The target was subunit B of aspartyl/glutamyl-tRNA(Asn/Gln) amidotransferase from ecological metagenomes, possibly just one domain of it. Its site comprised helical surfaces and the loop between them, and the binder was an antibody Fv.

Target sequence: MWSTGKDAEAIVKEKGMVQISDASEITGIIDKVIADNPQSVADFKAGKEKAIGFLVGQIMKQTKGRANPEMVNKLLRERL

Starting design: VH: EVQLVQSGAEVKKPGASVKVSCKASGYTFTWYILYWVRQAPGQGLEWIGEILAGDGDTNFNEKFKSRATLTVDTSTSTAYLELSSLRSEDTAVYYCARLNEDDYWGQGTLVTVSS VL: DIQMTQSPSSLSASVGDRVTITCKASQNVFSYVAWFQQKPGKAPKGLIRSASSLQSGVPSRFSGSGSGTDFTLTISSLQPEDFATYYCQQDGSDPFTFGQGTKVEIK

Predicted starting complex, target first:
């Protein structure tokens, strides 16, 4: 069990059986990952492109692999 | 296209270790979780564990945790399963898989453990 | 561990038959059930994810339903290429667990 998956597991349980593929359903998880990883966010804003991959990975962990990482990458770039 | 290509069959003695490779192509390797599943002859499927390719974090079925090691080499887009202290009941086909909205499976690697 | 129990263990059917396979989880798994098809000597092939979402390239004769503990895979009109073993899997709780399989054979 992923140690960071508790919050994502709780969100999935609250949403019931909804598949995590809709951008609106995953935005809360994305905002939390942004808030919890200020160094990676700062690195990305400073031009360190690899930092986005770390953030995508954190969202994948929190969604227990259910999120679409291409969509996650797009949403991260829109919000950063 | 997404592909997962595994290393060839292995024959081992009890007590030995085996290392199975899984080379990924056709997608951004570091963004996905890879799963390892095995199937004993004539039996069903059993989850071993998983690894997030981007940071190497792992999660294991407790049954295997003391004997299994999952690693990745991001420069070659390759994942590895190492299983130690092999026993005859470890004889199985071992699969890697990317299980997301669409599922992709490696072709399987037969590991035979016999004296 | 969450036990996944499939019914039946095997069945015989003819081309064109409607086939129904059920899977019961020992605990609530919400909608986190996948269905796989496996032919002898081949890797499993994903059919359904999240109880009812059909995977790309899977024929529309396959459908899934259910939530909580009771799940169903349906093949509306069995084709010759559908003779295989089918597995359900829950991925809502670690460890991920599979049903024991249902072998669909030609009558």
């Amino acid at each position: 069990m992923w140690s960071t998956g508790k919050d994502a597991e709780a969100i999935v349980k609250e949403k019931g059986m909804v598949q995590i593929s809709d951008a609106s359903e995953i935005t809360g998880i994305i905002d939390k990952v942004i808030a919890d990883n200020p160094q990676s966010v700062a690195d990305f804003k400073a031009g360190k492109e690899k930092a986005i991959g770390f953030l995508v990975g954190q969202i994948m962990k929190q969604t227990k692999g259910r999120a679409n990482p291409e969509m996650v990458n797009k949403l991260l770039r829109e919000r950063l | 296209e997404v592909q997962l290509v595994q290393s060839g069959a292995e024959v081992k003695k009890p007590g030995a270790s085996v290392k199975v490779s899984c080379k990924a192509s056709g997608y951004t390797f570091t963004w996905y979780i890879l799963y390892w599943v095995r199937q004993a002859p004539g039996q069903g499927l059993e989850w071993i564990g998983e690894i997030l390719a981007g940071d190497g974090d792992t999660n294991f079925n407790e049954k295997f945790k003391s004997r299994a090691t999952l690693t990745v080499d991001t420069s070659t887009s390759t994942a590895y399963l190492e299983l130690s202290s092999l026993r005859s009941e470890d004889t199985a086909v071992y699969y890697c898989a990317r299980l997301n909205e669409d599922d992709y499976w490696g072709q399987g690697t037969l590991v035979t453990v016999s004296s | 561990d969450i036990q996944m129990t499939q019914s039946p263990s095997s069945l015989s059917a003819s081309v064109g038959d409607r086939v129904t396979i059920t899977c019961k989880a020992s605990q609530n798994v919400f909608s986190y059930v996948a269905w796989f098809q496996q032919k002898p000597g081949k890797a499993p092939k994903g059919l359904i994810r999240s109880a009812s979402s059909l995977q790309s390239g899977v024929p529309s004769r396959f459908s899934g339903s259910g939530s909580g503990t009771d799940f169903t895979l349906t093949i509306s009109s069995l084709q010759p290429e559908d003779f295989a073993t089918y597995y359900c899997q829950q991925d809502g709780s670690d460890p991920f667990t599979f049903g024991q399989g249902t072998k669909v054979e030609i009558k």

Residues were numbered sequentially along each chain, without an antibody numbering scheme. Nothing was measured: all structures and outcomes were computed predictions.

At the start, heavy Trp31 lay against target Val56, Pro69, Glu70 and Asn73, with heavy Tyr32 also on Pro69. Heavy Leu52 covered target Gly57 and Lys61, and heavy Asp55 and Asp57 formed salt bridges with that lysine. In the target loop, heavy Asn100 hydrogen-bonded to the backbone of Gly65 and Ala67, while Arg66 rested on light Tyr32 and engaged both the charge and the backbone of light Asp91.

## Mutant 1

Heavy p.Leu99Tyr + light p.Gly92Tyr was favored over the starting design and became the incumbent. Heavy Leu99 had only grazed target Gly65, whereas the tyrosine lay against Gly65 and Arg66, and light Tyr92 made a backbone hydrogen bond to that arginine. The pose shifted, bringing heavy Ile33 onto target Lys64 and Gly65, while light Asp91 lost its salt bridge and heavy Leu52 left target Gly57. A broad ring plausibly suited the exposed loop, although neither mutation was tested alone.

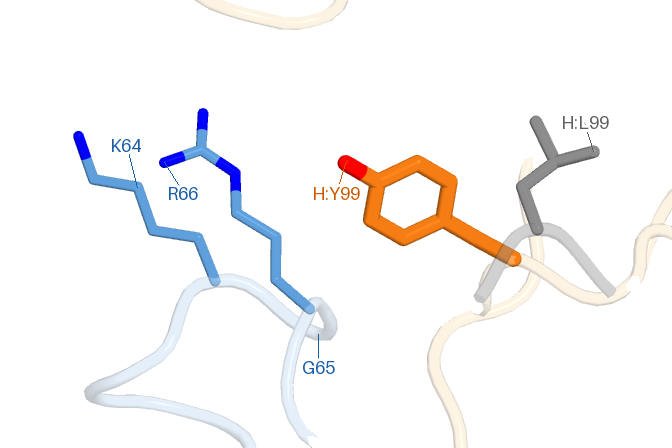
Heavy p.Leu99Tyr, with the old side chain gray, the new one orange, and target Lys64, Gly65 and Arg66 blue. These views use one predicted model apiece and draw its polar contacts as dashes; the discussion ignores those that don't recur across predictions.

## Mutant 2

With heavy p.Leu52Tyr + heavy p.Tyr99Glu, the modelled interaction became much weaker. No reliable pose emerged. Glutamate might have complemented target Arg66 in charge, but it lacked the ring that had covered the loop; the bulkier residue beside target Lys61 could also have interfered.

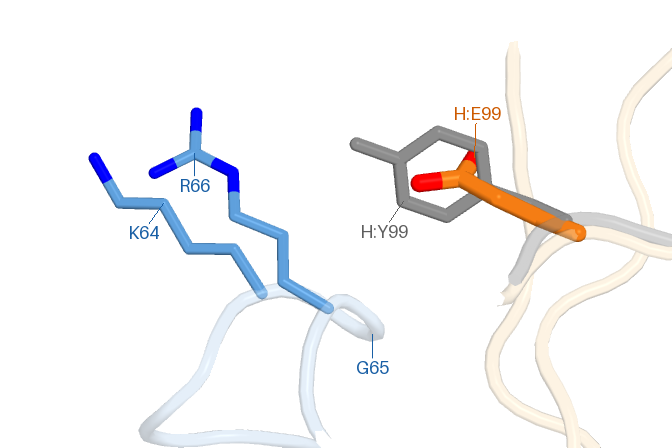
Heavy p.Tyr99Glu, laid onto the incumbent's pose beside target Lys64, Gly65 and Arg66.

## Mutant 3

Heavy p.Ile33Val + light p.Asp91Phe was strongly disfavored by the calculation. The complex could not be placed with confidence. Valine may have reached target Lys64 and Gly65 less well, and phenylalanine removed a negative charge near target Arg66.

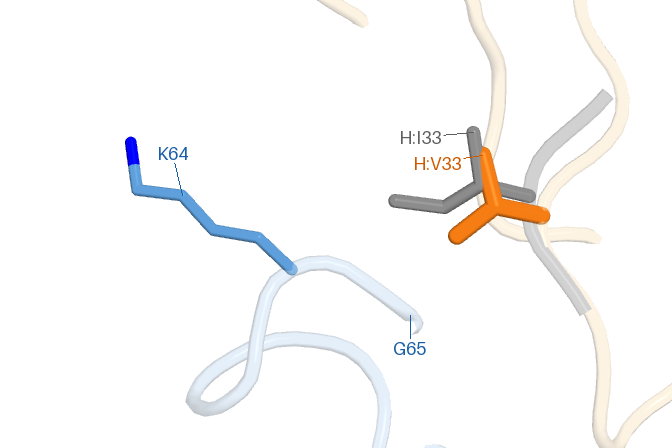
Heavy p.Ile33Val beside target Lys64 and Gly65.

## Mutant 4

The predicted effect of heavy p.Ile33Phe was negative. The ring kept the isoleucine's contacts with target Lys64 and Gly65 and added Lys61, while heavy Glu101 reached target Gln19. However, heavy Tyr99 came off target Arg66, a loss that may have outweighed the gains in this background.

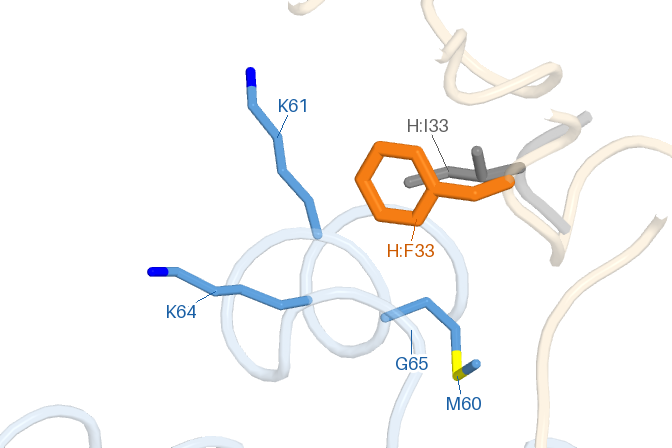
Heavy p.Ile33Phe with target Met60, Lys61, Lys64 and Gly65.

## Mutant 5

Heavy p.Tyr99Phe + heavy p.Asn100Gly gave a far poorer predicted binder. Its pose was uncertain, but glycine had no side-chain amide to offer the backbone of target Gly65 and Ala67, and it probably loosened the antibody loop. The missing tyrosine hydroxyl could not be assessed separately.

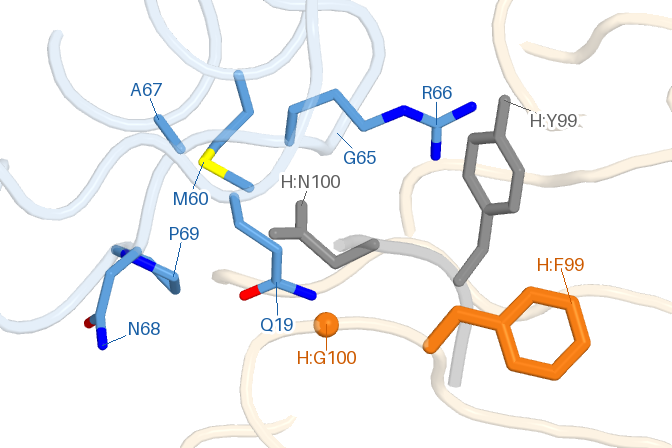
Heavy p.Tyr99Phe + heavy p.Asn100Gly near target Gln19, Met60 and Gly65 through Pro69.

## Mutant 6

Heavy p.Glu101Leu + light p.Tyr32Phe was expected to reduce affinity sharply. The original residues had touched target Asn68 and Arg66, respectively, and the mutant found no dependable pose. Both mutations stripped polar groups from beside polar partners, a possible cause.

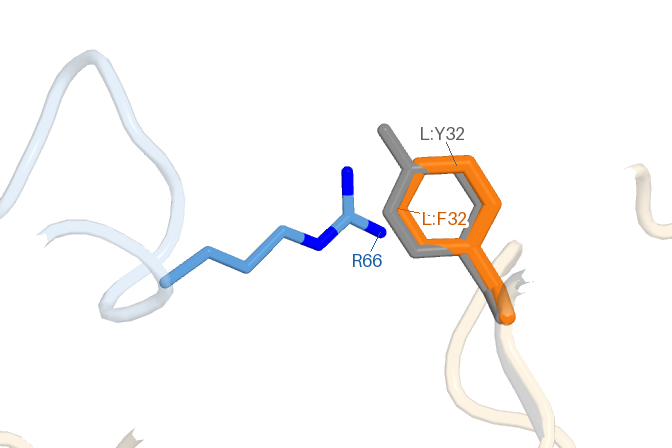
Light p.Tyr32Phe, superimposed on the incumbent's pose beside target Arg66.

## Mutant 7

The calculation disfavored light p.Tyr32Asn + light p.Tyr92Asn. Both tyrosines had engaged target Arg66; now light Asn32 lay on target Val18, and light Asn92 merely brushed target Gly16 and Met17. Heavy Asn100 gained a hydrogen bond to target Gln19, but both it and heavy Tyr99 lost their hold on target Gly65, and light Asp91 lost its bond to the arginine. The small amides apparently failed to keep the target loop seated.

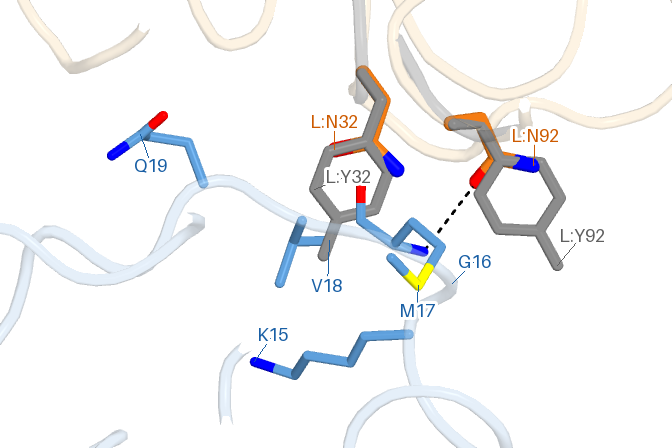
Light p.Tyr32Asn + light p.Tyr92Asn near target Lys15 through Gln19, with the incumbent laid onto the new pose.

## Mutant 8

Heavy p.Leu52Pro had a large negative predicted effect. Leucine had rested on target Lys61, and no convincing pose survived its replacement. Proline's short reach and constrained backbone may have disturbed the antibody loop that also carried the lysine's aspartate partners.

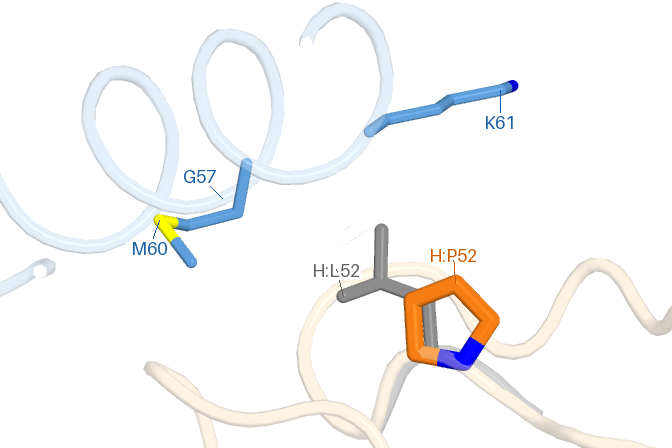
Heavy p.Leu52Pro, placed in the incumbent's pose beside target Gly57, Met60 and Lys61.

## Mutant 9

Heavy p.Leu52Phe was expected to enhance affinity and was carried forward in the new incumbent. Where leucine had met only target Lys61, phenylalanine spanned Gly57, Met60 and Lys61. Its flat ring probably fitted the helix surface left open by glycine. Heavy Asp55 also settled against the lysine, and heavy Trp31 exchanged its contacts with target Glu70 and Asn73 for a hydrogen bond to the backbone of target Gly53.

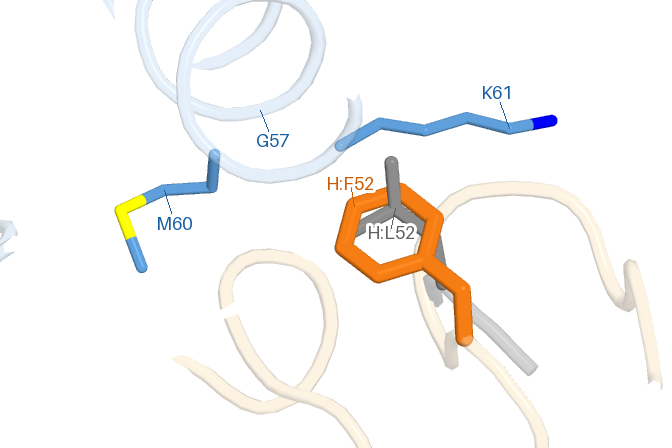
Heavy p.Leu52Phe with target Gly57, Met60 and Lys61.

## Mutant 10

The modelled interaction weakened greatly with heavy p.Ile33Ala + light p.Ser31Glu. The isoleucine had covered target Lys64 and Gly65, and the serine had skimmed target Gln19; neither replacement kept a consistent contact. The pose moved, and heavy Tyr99 left target Gly65. Alanine was probably too small to support the target loop, though the added charge may have contributed.

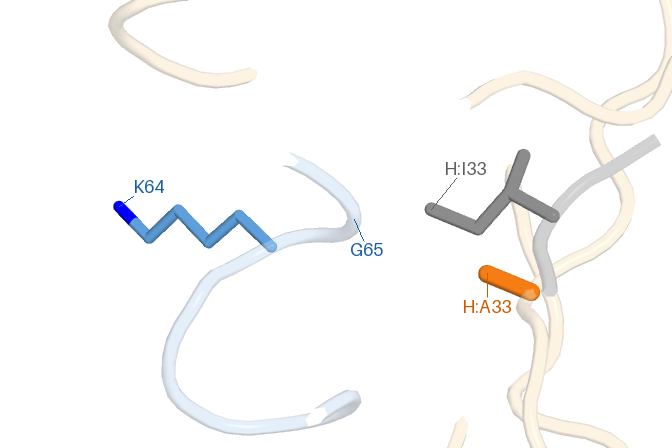
Heavy p.Ile33Ala beside target Lys64 and Gly65.

## Mutant 11

Heavy p.Tyr99Gln + light p.Asp91Tyr was a much poorer predicted binder. Light Tyr91 retained the backbone hydrogen bond to target Arg66, but glutamine hardly reached target Gly65 and left the arginine. In the altered pose, heavy Glu101 met target Asn68, while heavy Trp31 lost its hydrogen bond, and heavy Ile33 and Asp55 lost packing against target Lys64 and Lys61, respectively. Loss of the heavy-chain ring was again a likely factor.

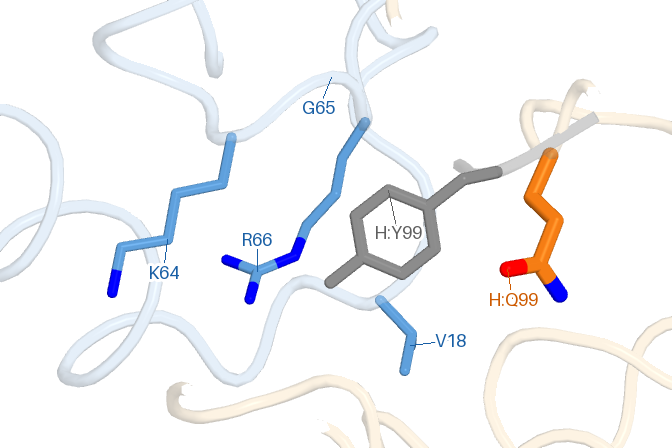
Heavy p.Tyr99Gln with target Val18, Lys64, Gly65 and Arg66.

## Mutant 12

Heavy p.Ile33Phe + light p.Phe96Trp strengthened the modelled interaction, and both mutations entered the incumbent. Heavy Phe33 added target Lys61 to the existing Lys64 and Gly65 contacts, this time without heavy Tyr99 leaving target Arg66. Neither residue at light 96 made lasting contact with the target. Since the same heavy mutation had been disfavored in mutant 4, context probably mattered: light Trp96 or the already acquired heavy Phe52 may have accommodated the ring. The contacts did not settle the matter.

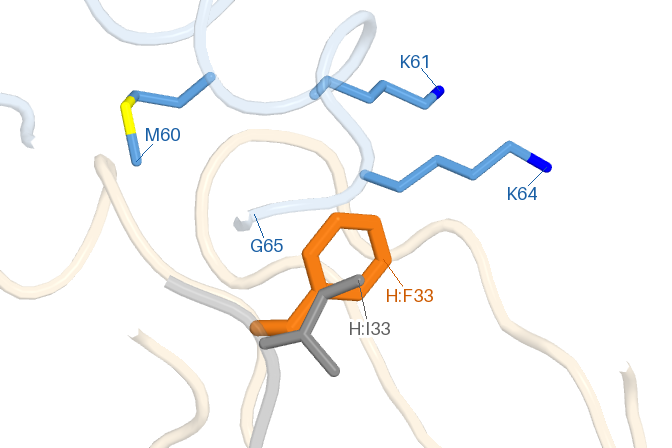
Heavy p.Ile33Phe beside target Met60, Lys61, Lys64 and Gly65.

## Mutant 13

Heavy p.Trp31Ser was expected to reduce affinity greatly. Tryptophan had covered target Gly53, Val56 and Pro69 and hydrogen-bonded to the glycine's backbone, whereas serine made only glancing contact with target Val56 and Met60. This single mutation suggested that the patch needed the indole's broad nonpolar surface, perhaps with its hydrogen-bond donor.

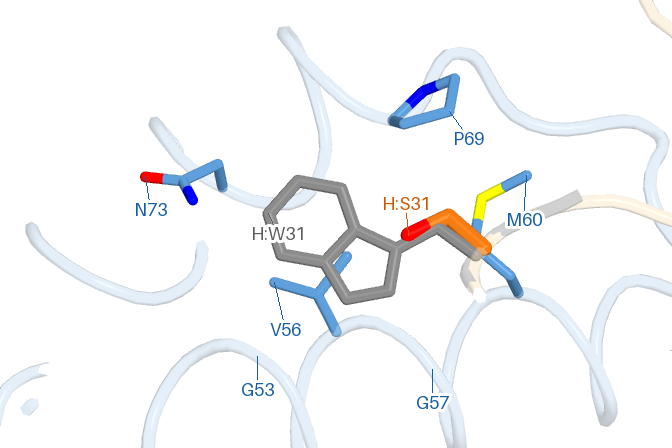
Heavy p.Trp31Ser with target Gly53, Val56, Met60 and Pro69.

## Mutant 14

For heavy p.Tyr99Val + light p.Tyr92Ala, the predicted effect was strongly negative. Valine scarcely touched target Gly65 and lost Arg66, while light 92, by now only marginally in contact with that arginine, remained so. The binder shifted, moving light Tyr32 onto target Met17 and Val18 and costing heavy Trp31 its packing on target Gly53. The contacts pointed more to the heavy mutation, without isolating it.

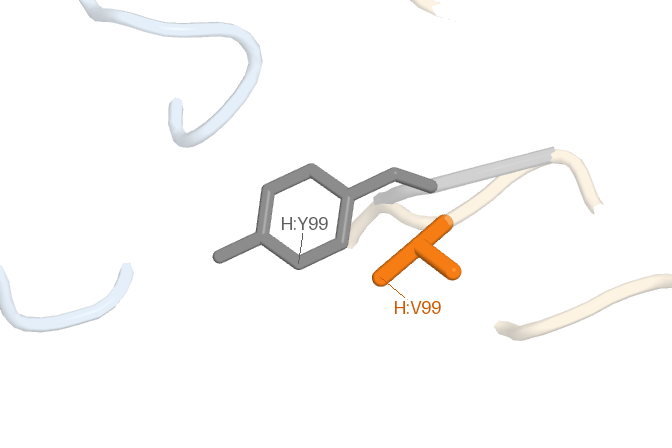
Heavy p.Tyr99Val, with the incumbent laid onto the new pose and no target residue close enough to draw.

## Mutant 15

The calculation heavily disfavored heavy p.Phe33Ile + heavy p.Phe52Leu. Of the rings' target contacts, isoleucine kept only Gly65 and leucine only Lys61. As the pose changed, heavy Trp31 slid from target Gly53 back to Glu70 and Asn73, and heavy Asp55 packed less closely on the lysine. Light Trp96 was still present, so it evidently could not compensate for the paired rings.

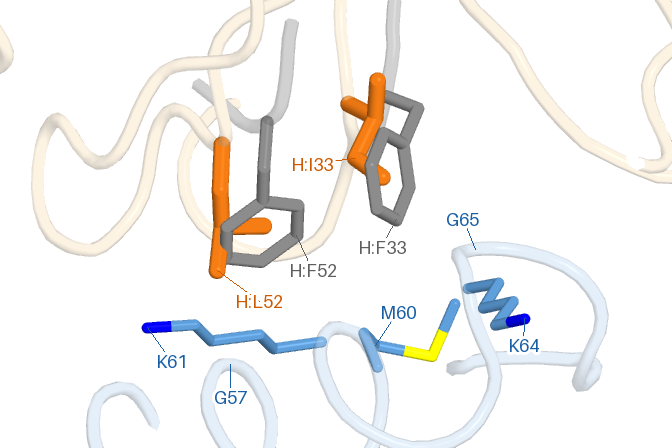
Heavy p.Phe33Ile + heavy p.Phe52Leu with target Gly57, Met60, Lys61, Lys64 and Gly65.

## Mutant 16

Heavy p.Trp31Asp + heavy p.Asn100Thr made the modelled interaction far weaker. No trustworthy pose was obtained. Aspartate presumably suited the nonpolar patch at target Val56 and Pro69 poorly, and threonine may have been too short to bond to the backbone of target Gly65 and Ala67.

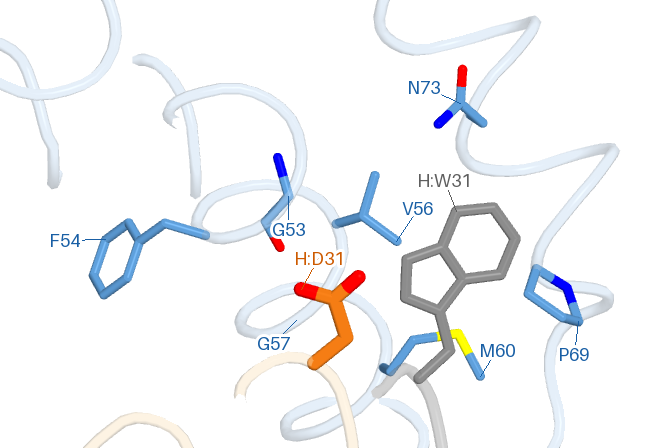
Heavy p.Trp31Asp near target Gly53, Val56, Met60 and Pro69.

## What the predictions favored

The best design was mutant 12, a far better predicted binder than the start, with a confidently modelled interface. It carried heavy p.Ile33Phe + p.Leu52Phe + p.Leu99Tyr and light p.Gly92Tyr + p.Phe96Trp.

Final design: VH: EVQLVQSGAEVKKPGASVKVSCKASGYTFTWYFLYWVRQAPGQGLEWIGEIFAGDGDTNFNEKFKSRATLTVDTSTSTAYLELSSLRSEDTAVYYCARYNEDDYWGQGTLVTVSS VL: DIQMTQSPSSLSASVGDRVTITCKASQNVFSYVAWFQQKPGKAPKGLIRSASSLQSGVPSRFSGSGSGTDFTLTISSLQPEDFATYYCQQDYSDPWTFGQGTKVEIK

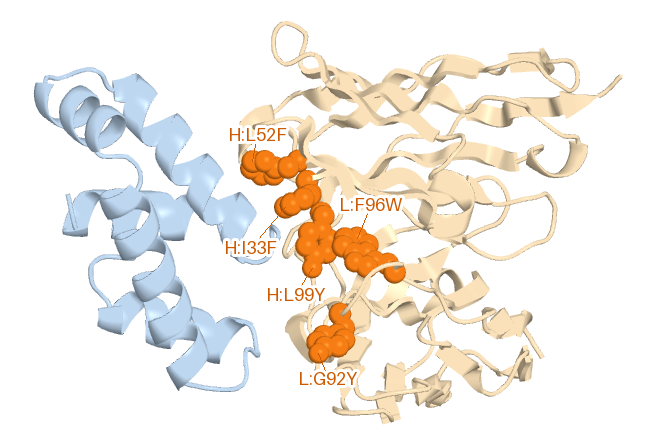
The final complex, with the target pale blue, the binder pale orange, and side chains that differed from the start as orange spheres.

The predictions favored heavy-chain aromatic rings over the target's glycines and their neighbors: Trp31 on Gly53, Val56 and Pro69; Phe52 on Gly57, Met60 and Lys61; and Tyr99 on Gly65 and Arg66. Single mutations supported the first two most directly. Heavy Phe33 covered target Lys61, Lys64 and Gly65, but was favored only in the company of heavy Phe52 and light Trp96.

Polar groups completed the preferred interface. Heavy Asn100 bonded to the target loop's backbone, heavy Glu101 bonded to target Asn68, and heavy Asp55 and Asp57, which were never varied, paired with target Lys61. Light Tyr32 and the backbone of light Asp91 held target Arg66.

The calculations argued against shrinking the aromatic positions, placing proline at heavy 52, or combining mutations that removed polar partners of the target loop. New contacts near target Met17 through Gln19 did not make up for losses at the central helix and loop.